Substitutions in a minibinder against an Lcl C-terminal domain-containing protein

The target was an Lcl C-terminal domain-containing protein from Pseudomonadota.

Target sequence: MWSKDDSKKGMNWQEALAYAEQKNKENYLGYSGWRLPDAKELQSIVDYNRSPQATHSAAIDPIFNISTIADEGGKTNYPFFWTSTTHKNVKRVSWAVYISFGEGLGYFAPPHTSQDKELMDVHGAGSQRSDPKTGSAGDYPQGNGPQGDVVRVNNYVRLVRDMN

Starting binder sequence: MIYIAISKDEATSQTVNKDGIPFEIDYDDPSVNLPSDAAEEYSIKIEKDEEEDTLYVYAIPKDEQ

Here is the predicted structure of the unmutated complex.
């Protein structure tokens, strides 16, 4: 069972886990057993035929409510959403997987160009990448990795619970 | 040209919408599937970087070849 609303605010990964616990204490929507989805679960609600470019929307069925954000270029976009999944690389265990329901932005210059890196949709809507579990996006002013992935750290949450 | 990078973190197959086109990408094969109308317009080039667990997909307009 999925929450119809998202968290309506960004938070780091540790705060996201605490958010789920707080929703359990509140008996949110009349239920307990709320948790962060894992990456496979969250991927299962991505609508791959939707995107800012294709449908002027997030990559999700419109039955879900989803927040908008102002992205790193000052344009309307959609949040990254945390999963409970830690990055599988053992040197990156302080990073967790997210899914983008908007563009998959990075500071990137296509191969064989002489241009400076520019903010662009490198990964596409529905893409699965990772952010630091804690810390600050300000530590990554030009993104992270070979594609300059934008780093937000303060990502949104859509809760899931097991059905009995 | 359309450029896409994906990782295999949680899945060997991922779909993303890039520039209005749904790309179904399999990391292990590797392979890329796209709708037939887009497949008529683009040639696909694939590069795998096993050190970064990343697949790079280039969709190149056929009229630029």
């Amino acid at each position: 069972m999925w929450s119809k609303d998202d968290s309506k605010k960004g938070m780091n990964w540790q705060e996201a886990l605490a958010y789920a616990e707080q929703k359990n204490k509140e008996n949110y929507l009349g239920y307990s057993g709320w948790r962060l989805p894992d990456a496979k679960e969250l991927q299962s609600i991505v609508d791959y035929n939707r995107s800012p470019q294709a449908t002027h929307s997030a990559a999700i069925d419109p039955i879900f409510n989803i927040s908008t954000i102002a992205d790193e270029g000052g344009k309307t976009n959609y949040p990254f959403f945390w999963t409970s999944t830690t990055h599988k690389n053992v040197k990156r265990v302080s990073w967790a997987v997210y899914i983008s329901f908007g563009e998959g932005l990075g500071y990137f210059a296509p191969p064989h160009t002489s241009q400076d890196k520019e903010l662009m949709d490198v990964h596409g809507a529905g893409s699965q990448r990772s952010d630091p579990k804690t810390g600050s996006a300000g530590d990554y002013p030009q993104g992270n990795g070979p594609q300059g992935d934008v780093v937000r750290v303060n990502n949104y949450v859509r809760l899931v619970r097991d059905m009995n | 040209m359309i450029y896409i990078a994906i990782s295999k973190d949680e899945a060997t197959s991922q779909t993303v919408n890039k520039d209005g086109i749904p790309f179904e990408i399999d990391y292990d094969d590797p392979s890329v599937n796209l709708p037939s109308d887009a497949a008529e317009e683009y040639s696909i080039k694939i590069e795998k970087d096993e050190e970064e667990d990343t697949l790079y997909v280039y969709a190149i307009p056929k009229d630029e070849q």

Nothing here was measured; every structure and every effect on binding was computed.

(1) The first mutant changed Q to H at position 14 of the starting binder, which served as the template, or best design so far. With this substitution, predicted binding weakened. Q14, on the binder's second strand, had only grazed target Q128, yet the histidine mutant could not be placed on the target with confidence. So light a contact did not readily explain the loss, and the template was kept.

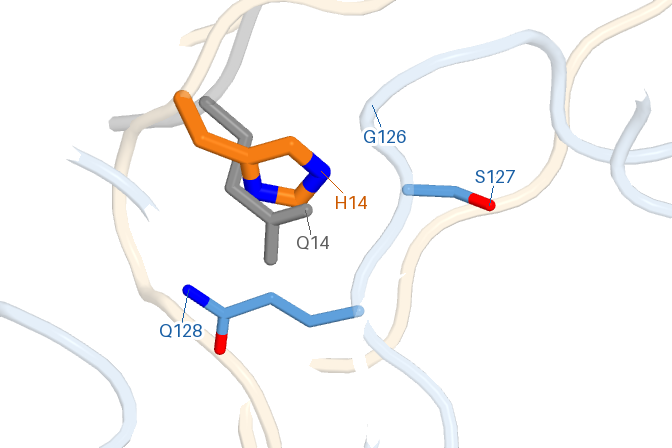
Q to H at position 14 near target G126, S127 and Q128, with the old side chain gray, the new one orange and target residues blue. Only one of the repeated predictions is pictured each time, with dashes for its possible hydrogen bonds; the text follows the consensus of the predictions, so the two can differ.

(2) The next mutant combined D to Q at position 9 with Y to D at position 58. Set against the template, it was predicted to be a weaker binder. Binder D9 had rested against target H87 from a loop, while Y58, on the sixth strand, had brushed target P111. No reliable binding geometry emerged afterward. Either the loss of the loop's negative charge or the exchange of an aromatic ring for a carboxylate could have been responsible.

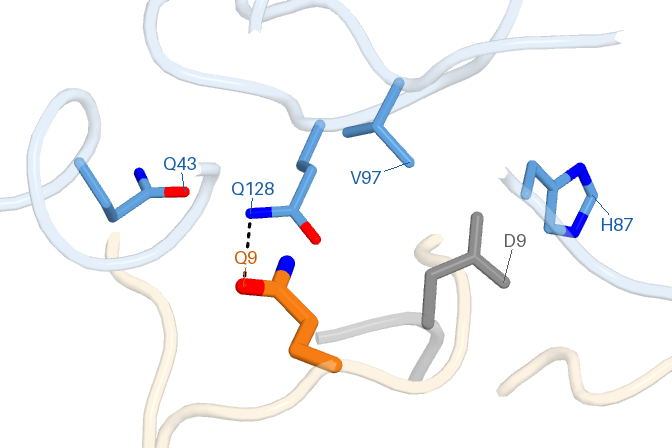
D to Q at position 9, with target Q43, H87, V97 and Q128.

(3) A to G at position 11 seemed to leave predicted affinity intact. In the binder's loop, A11 had made only glancing contact with target Q128, and glycine made no lasting contact, while binder Y58 settled against target P111. The alanine methyl group apparently contributed little in this setting, and the substitution was not carried forward.

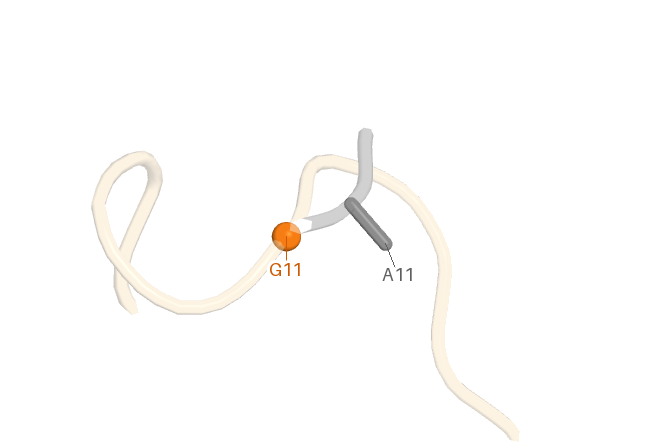
A to G at position 11, with the old binder laid onto the new pose and no target residue near enough to draw.

(4) The mutant with V to T at position 16 and Y to Q at position 58 probably bound less strongly, according to the prediction. Binder V16 had packed against target G124 and S127, and Y58 had lain at the edge of target P111. The mutant had no dependable placement. Threonine is close to valine in shape but trades a methyl for a hydroxyl, and glutamine lacks tyrosine's ring, so lost nonpolar surface at either site was a plausible cause.

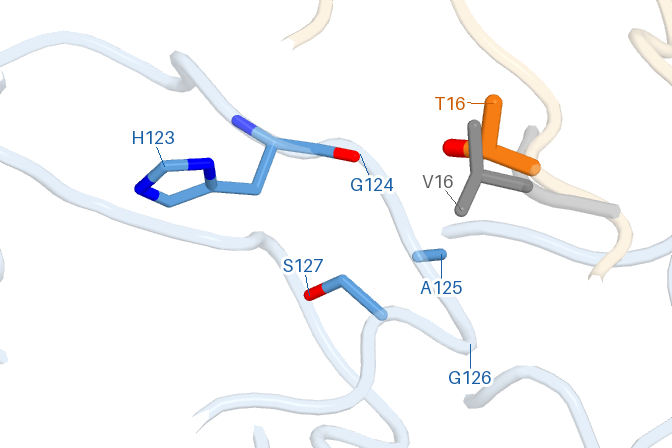
V to T at position 16, with the mutant laid onto the earlier design's pose beside target H123 through S127.

(5) The complex formed with the binder bearing P to K at position 22 and E to D at position 52 was predicted to be tighter than with the template. On the binder's third strand, P22 had only skimmed target Y48 and N49, whereas K22 packed against Y48, as a lysine's methylene chain often does against a ring. Binder E52, in a loop, had lacked a steady partner, but D52 met target P146. Elsewhere, binder E10 gave up its packing on target Q128 and gained a salt bridge with R92 and a hydrogen bond to the S130 backbone, while the backbone of binder K8 bonded to target K88. Neither substitution could be credited alone, and both entered the new template.

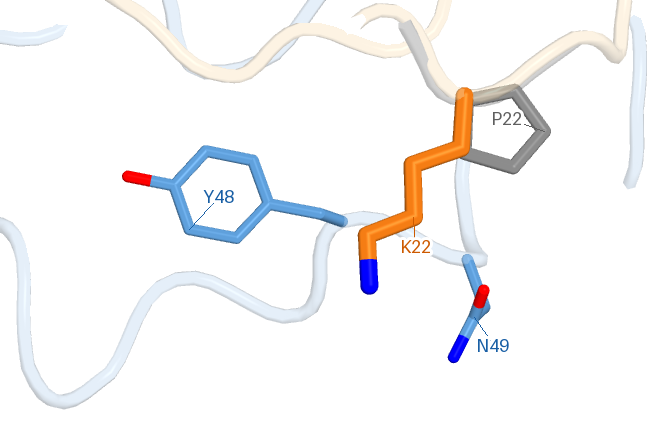
P to K at position 22, with target Y48 and N49.

(6) For T to E at position 15 together with V to A at position 16, the takeaway was that predicted binding deteriorated sharply. These neighbors on the binder's second strand had both packed against the target, T15 on Y48 and V16 on G124 and S127, and the mutant yielded no trustworthy pose. Alanine may have been too small to preserve the packing, or glutamate may have brought an unwelcome charge beside the tyrosine ring. As in mutant 4, the effect of replacing V16 was not isolated.

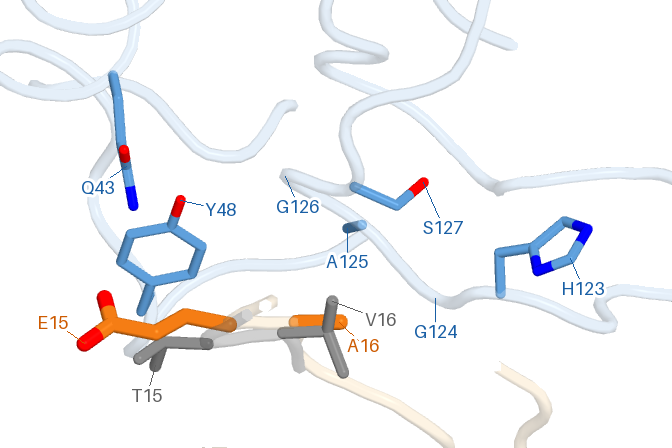
T to E at position 15 and V to A at position 16, with target Q43, Y48 and H123 through S127.

(7) With D to E at position 19 and K to R at position 22, predicted binding weakened greatly. The local changes looked harmless: binder D19 had scarcely reached target Q53, E19 bonded to it through its own backbone, and R22 packed on target Y48 as lysine had. Farther away, however, the backbones of binder K8 and E10 lost their hydrogen bonds to target K88 and Q128, respectively, and binder Q14 lost its packing on Q128. The cost may therefore have come from a shift in how the binder sat.

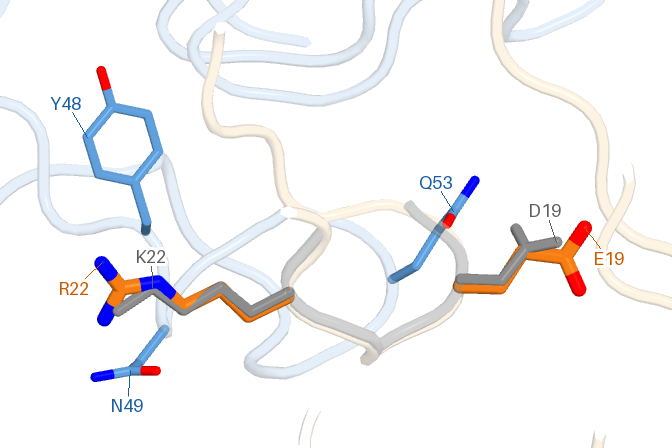
D to E at position 19 and K to R at position 22, with target Y48, N49 and Q53.

(8) The mutant with S to T at position 13, set against the template, was predicted to be a stronger binder. Neither residue made steady contact with the target, and the backbone hydrogen bond from binder K8 to target K88 disappeared, so the contacts did not explain the gain. Position 13 lay on the second strand, and the preference of branched threonine for extended backbones may have steadied that strand. This mutant became the template.

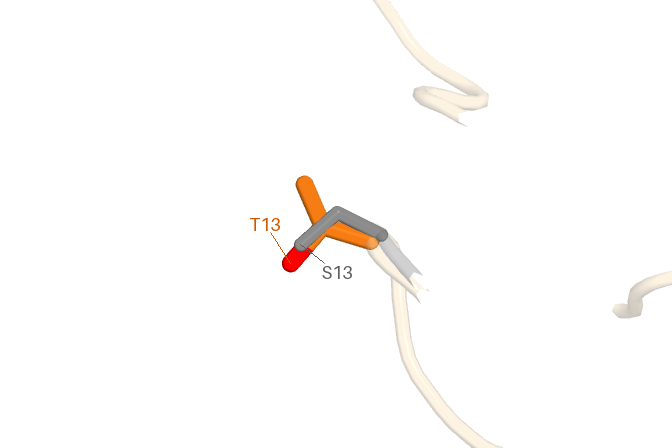
S to T at position 13, with no target residue near enough to draw.

(9) Q to N at position 14 seemed to diminish predicted affinity severely. In this template, binder Q14 packed against target Q128 and formed a hydrogen bond to its backbone. Asparagine offered the same amide on a chain shorter by one methylene and held no steady contact, which suggested that reach mattered. The nearby binder loop also suffered: D9 lost a salt bridge with target R92, and E10 lost hydrogen bonds to target H87 and Q128.

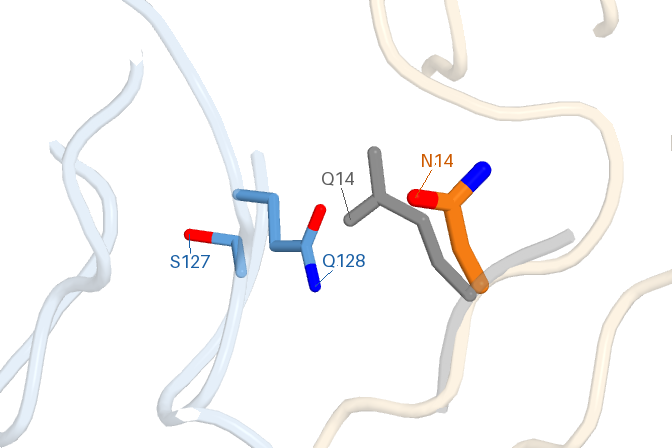
Q to N at position 14, with target S127 and Q128.

(10) The mutant with Q to L at position 14 probably bound far less strongly, as modelled. Leucine had no side-chain group with which to replace the hydrogen bond to the target Q128 backbone, and it merely brushed target Q43, G126 and Q128. Binder D9 and E10 lost their salt bridges with target R92, E10 lost its backbone bond to Q128, and binder D19 came close to the like charge of target D121. Nonpolar bulk was apparently no substitute for the glutamine amide.

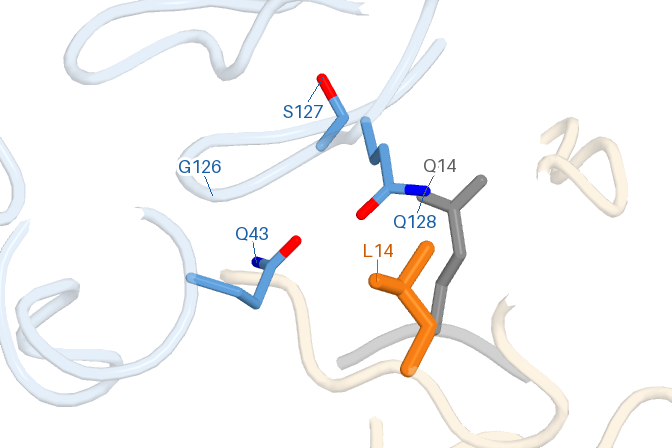
Q to L at position 14, with target Q43, G126, S127 and Q128.

(11) The complex with the binder bearing E to Y at position 10 was expected to be much looser than with the template. Binder E10 had formed hydrogen bonds with target H87, Q128 and S130, packed on R129 and paired with R92. Tyrosine kept the bonds to S130 and spread over H87, V97 and Q128 through S130, but lost the other polar interactions. Binder S7 also lost its bond to target R129, and D9 its salt bridge with R92. Broader packing apparently could not make up for a carboxylate in this arginine-lined region.

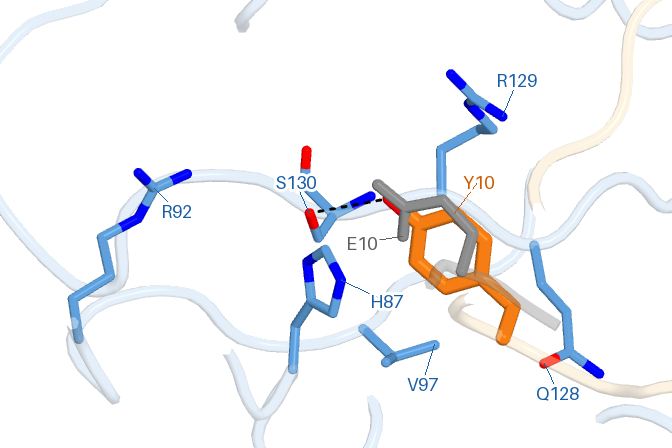
E to Y at position 10, with target H87, R92, V97 and Q128 through S130.

(12) The takeaway for D to Y at position 9 was a steep deterioration in predicted binding. Binder D9 had packed on target H87, bonded to it through the backbone and formed a salt bridge with target R92. Tyrosine lay against H87, Q128 and R129 without those polar links, and neighboring binder E10 lost its own links to H87, R92 and Q128. A large neutral ring probably disturbed the fit of the whole acidic loop.

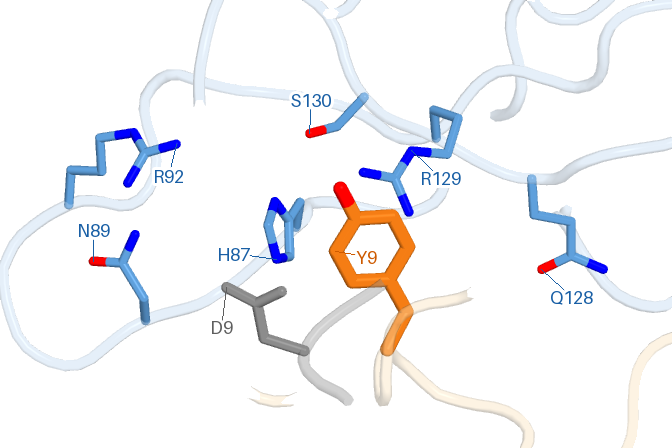
D to Y at position 9, with target H87, N89, R92 and Q128 through S130.

(13) With I to T at position 4 and E to D at position 47, predicted binding weakened. On the binder's first strand, I4 had lightly touched target V122 and H123, and T4 formed hydrogen bonds to their backbones. However, adjacent binder A5 lost its backbone pairing with V122, so the new bonds may have displaced an existing one. On the fifth strand, E47 had bonded to target H112, which the shorter D47 hardly reached. Either substitution could have accounted for the decline.

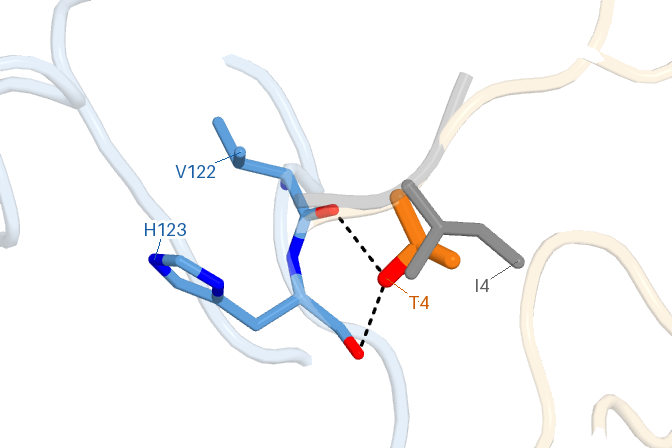
I to T at position 4, with target V122 and H123.

(14) The mutant with Y to D at position 58 alone, set against the template, was predicted to be a far weaker binder. Binder Y58 had packed against target P111, whereas aspartate found no steady partner, and no other contact changes were seen. Aromatic faces associate well with proline rings, so the loss of this packing was a likely cause. The result also suggested that this substitution could have contributed to the decline of mutant 2.

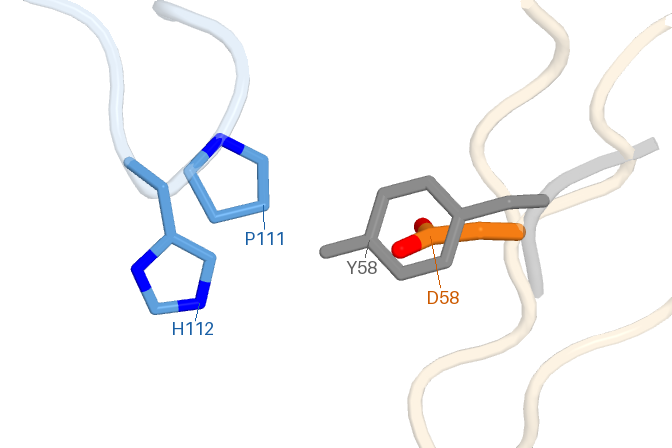
Y to D at position 58, with target P111 and H112.

(15) E to H at position 10, combined with Y to H at position 58, seemed to diminish predicted affinity greatly. Binder H58 still packed on target P111. Binder H10 kept the hydrogen bonds to target S130 and lay against H87, Q128 and R129, but lacked glutamate's salt bridge with R92 and its bonds to H87 and Q128. Binder D9 also lost its pairing with R92, and Q14 let go of Q128. The resemblance to mutant 11 pointed toward position 10, although a cost at position 58 could not be excluded.

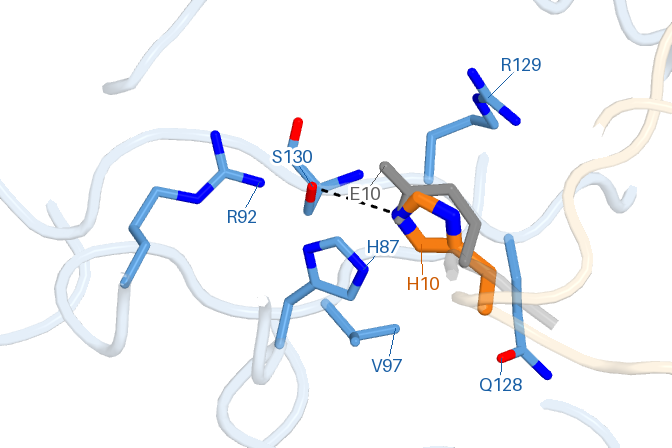
E to H at position 10, with target H87, R92, V97 and Q128 through S130.

(16) The mutant with K to F at position 18 probably bound much less strongly, judging by the computed result. Binder K18, on the second strand, had packed on target D121 and formed a hydrogen bond to its backbone. Phenylalanine covered target D121 through G124 but lost that bond, and binder Q14 no longer packed on target Q128. This acidic spot, with its available backbone carbonyl, appeared to suit a positively charged donor better than a hydrophobic ring.

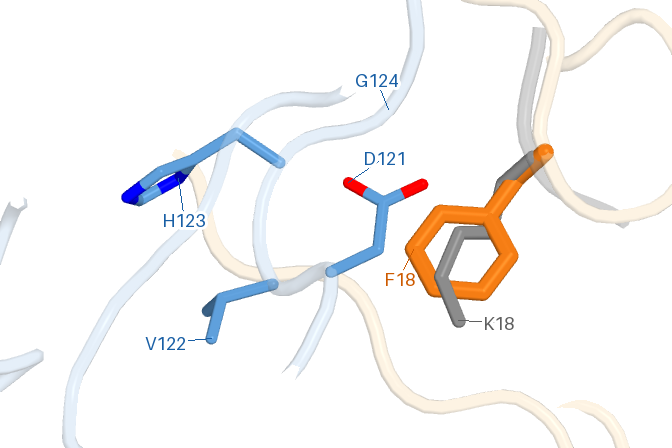
K to F at position 18, with target D121, V122, H123 and G124.

(17) The complex with the binder bearing Q to T at position 14 was predicted to be far looser than with the template. Threonine retained neither the packing on target Q128 nor the hydrogen bond to its backbone, and binder D9 lost its salt bridge with target R92. Although polar and well suited to a strand, threonine was probably too short. Together with the histidine, asparagine and leucine mutants, this suggested a need for both the length and the terminal amide of glutamine.

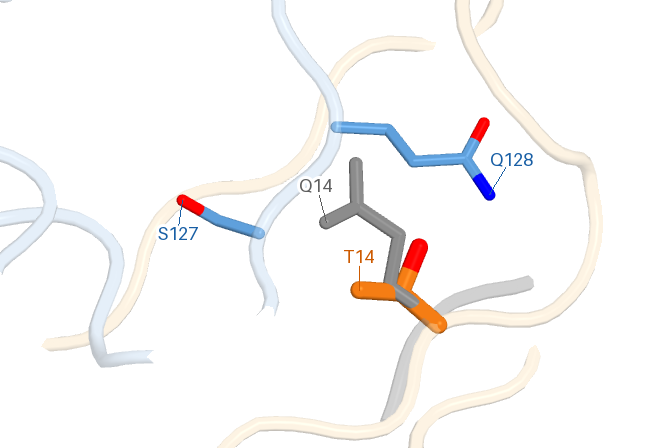
Q to T at position 14, with target S127 and Q128.

(18) For A to G at position 11, now made in the template carrying T13, K22 and D52, the takeaway was that predicted binding improved. Alanine and glycine each only grazed target Q128, so direct contacts offered no explanation. Glycine's backbone freedom may have eased the loop that presented binder D9 and E10. Because the same substitution had been neutral in mutant 3, any such benefit seemed to depend on the rest of the sequence. This time it was kept.

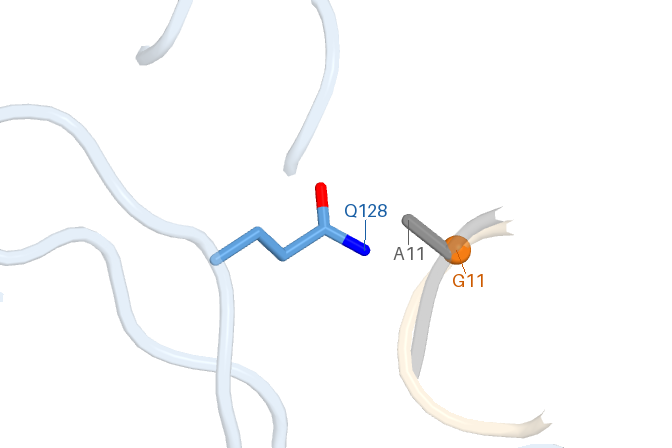
A to G at position 11, with target Q128.

Mutant 18 was the best design overall, carrying A to G at position 11, S to T at position 13, P to K at position 22 and E to D at position 52. It was predicted to bind far better than the starting binder, and its interface was modelled with confidence.

Final binder sequence: MIYIAISKDEGTTQTVNKDGIKFEIDYDDPSVNLPSDAAEEYSIKIEKDEEDDTLYVYAIPKDEQ

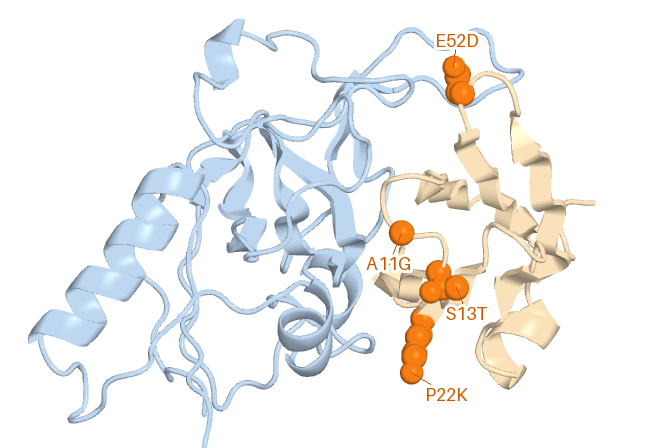
The whole final complex, with the target pale blue, the binder pale orange and the side chains that differ from the start as orange spheres.

The predictions favored a binder whose first two strands and their connecting loop engaged the target segment from D121 to S130. Binder A5 and N17 paired backbone to backbone with target V122 and A125, while T15 packed on target Y48 and V16 on G124 and S127. The clearest side-chain preferences were glutamine at position 14 to reach the target Q128 backbone, lysine at 18 beside target D121, and tyrosine at 58, near target P111. Acidic residues were favored at 9 and 10, next to target H87, although their salt bridges with R92 were not among the final contacts. Binder Y3 and Y56 packed on the target's F108 to P111 region and S7 bonded to target R129, but these positions were never varied.

The predicted gains came at the margins of this interface, from glycine at 11, threonine at 13, and the combination of lysine at 22 with aspartate at 52. The predictions disfavored shortening the side chain at 14, placing a carboxylate at 58 and, on the less direct evidence of paired substitutions, replacing V16. They also consistently disfavored trading the charged, hydrogen-bonding residues at 9, 10 and 18 for aromatic rings, even when the rings covered more of the target.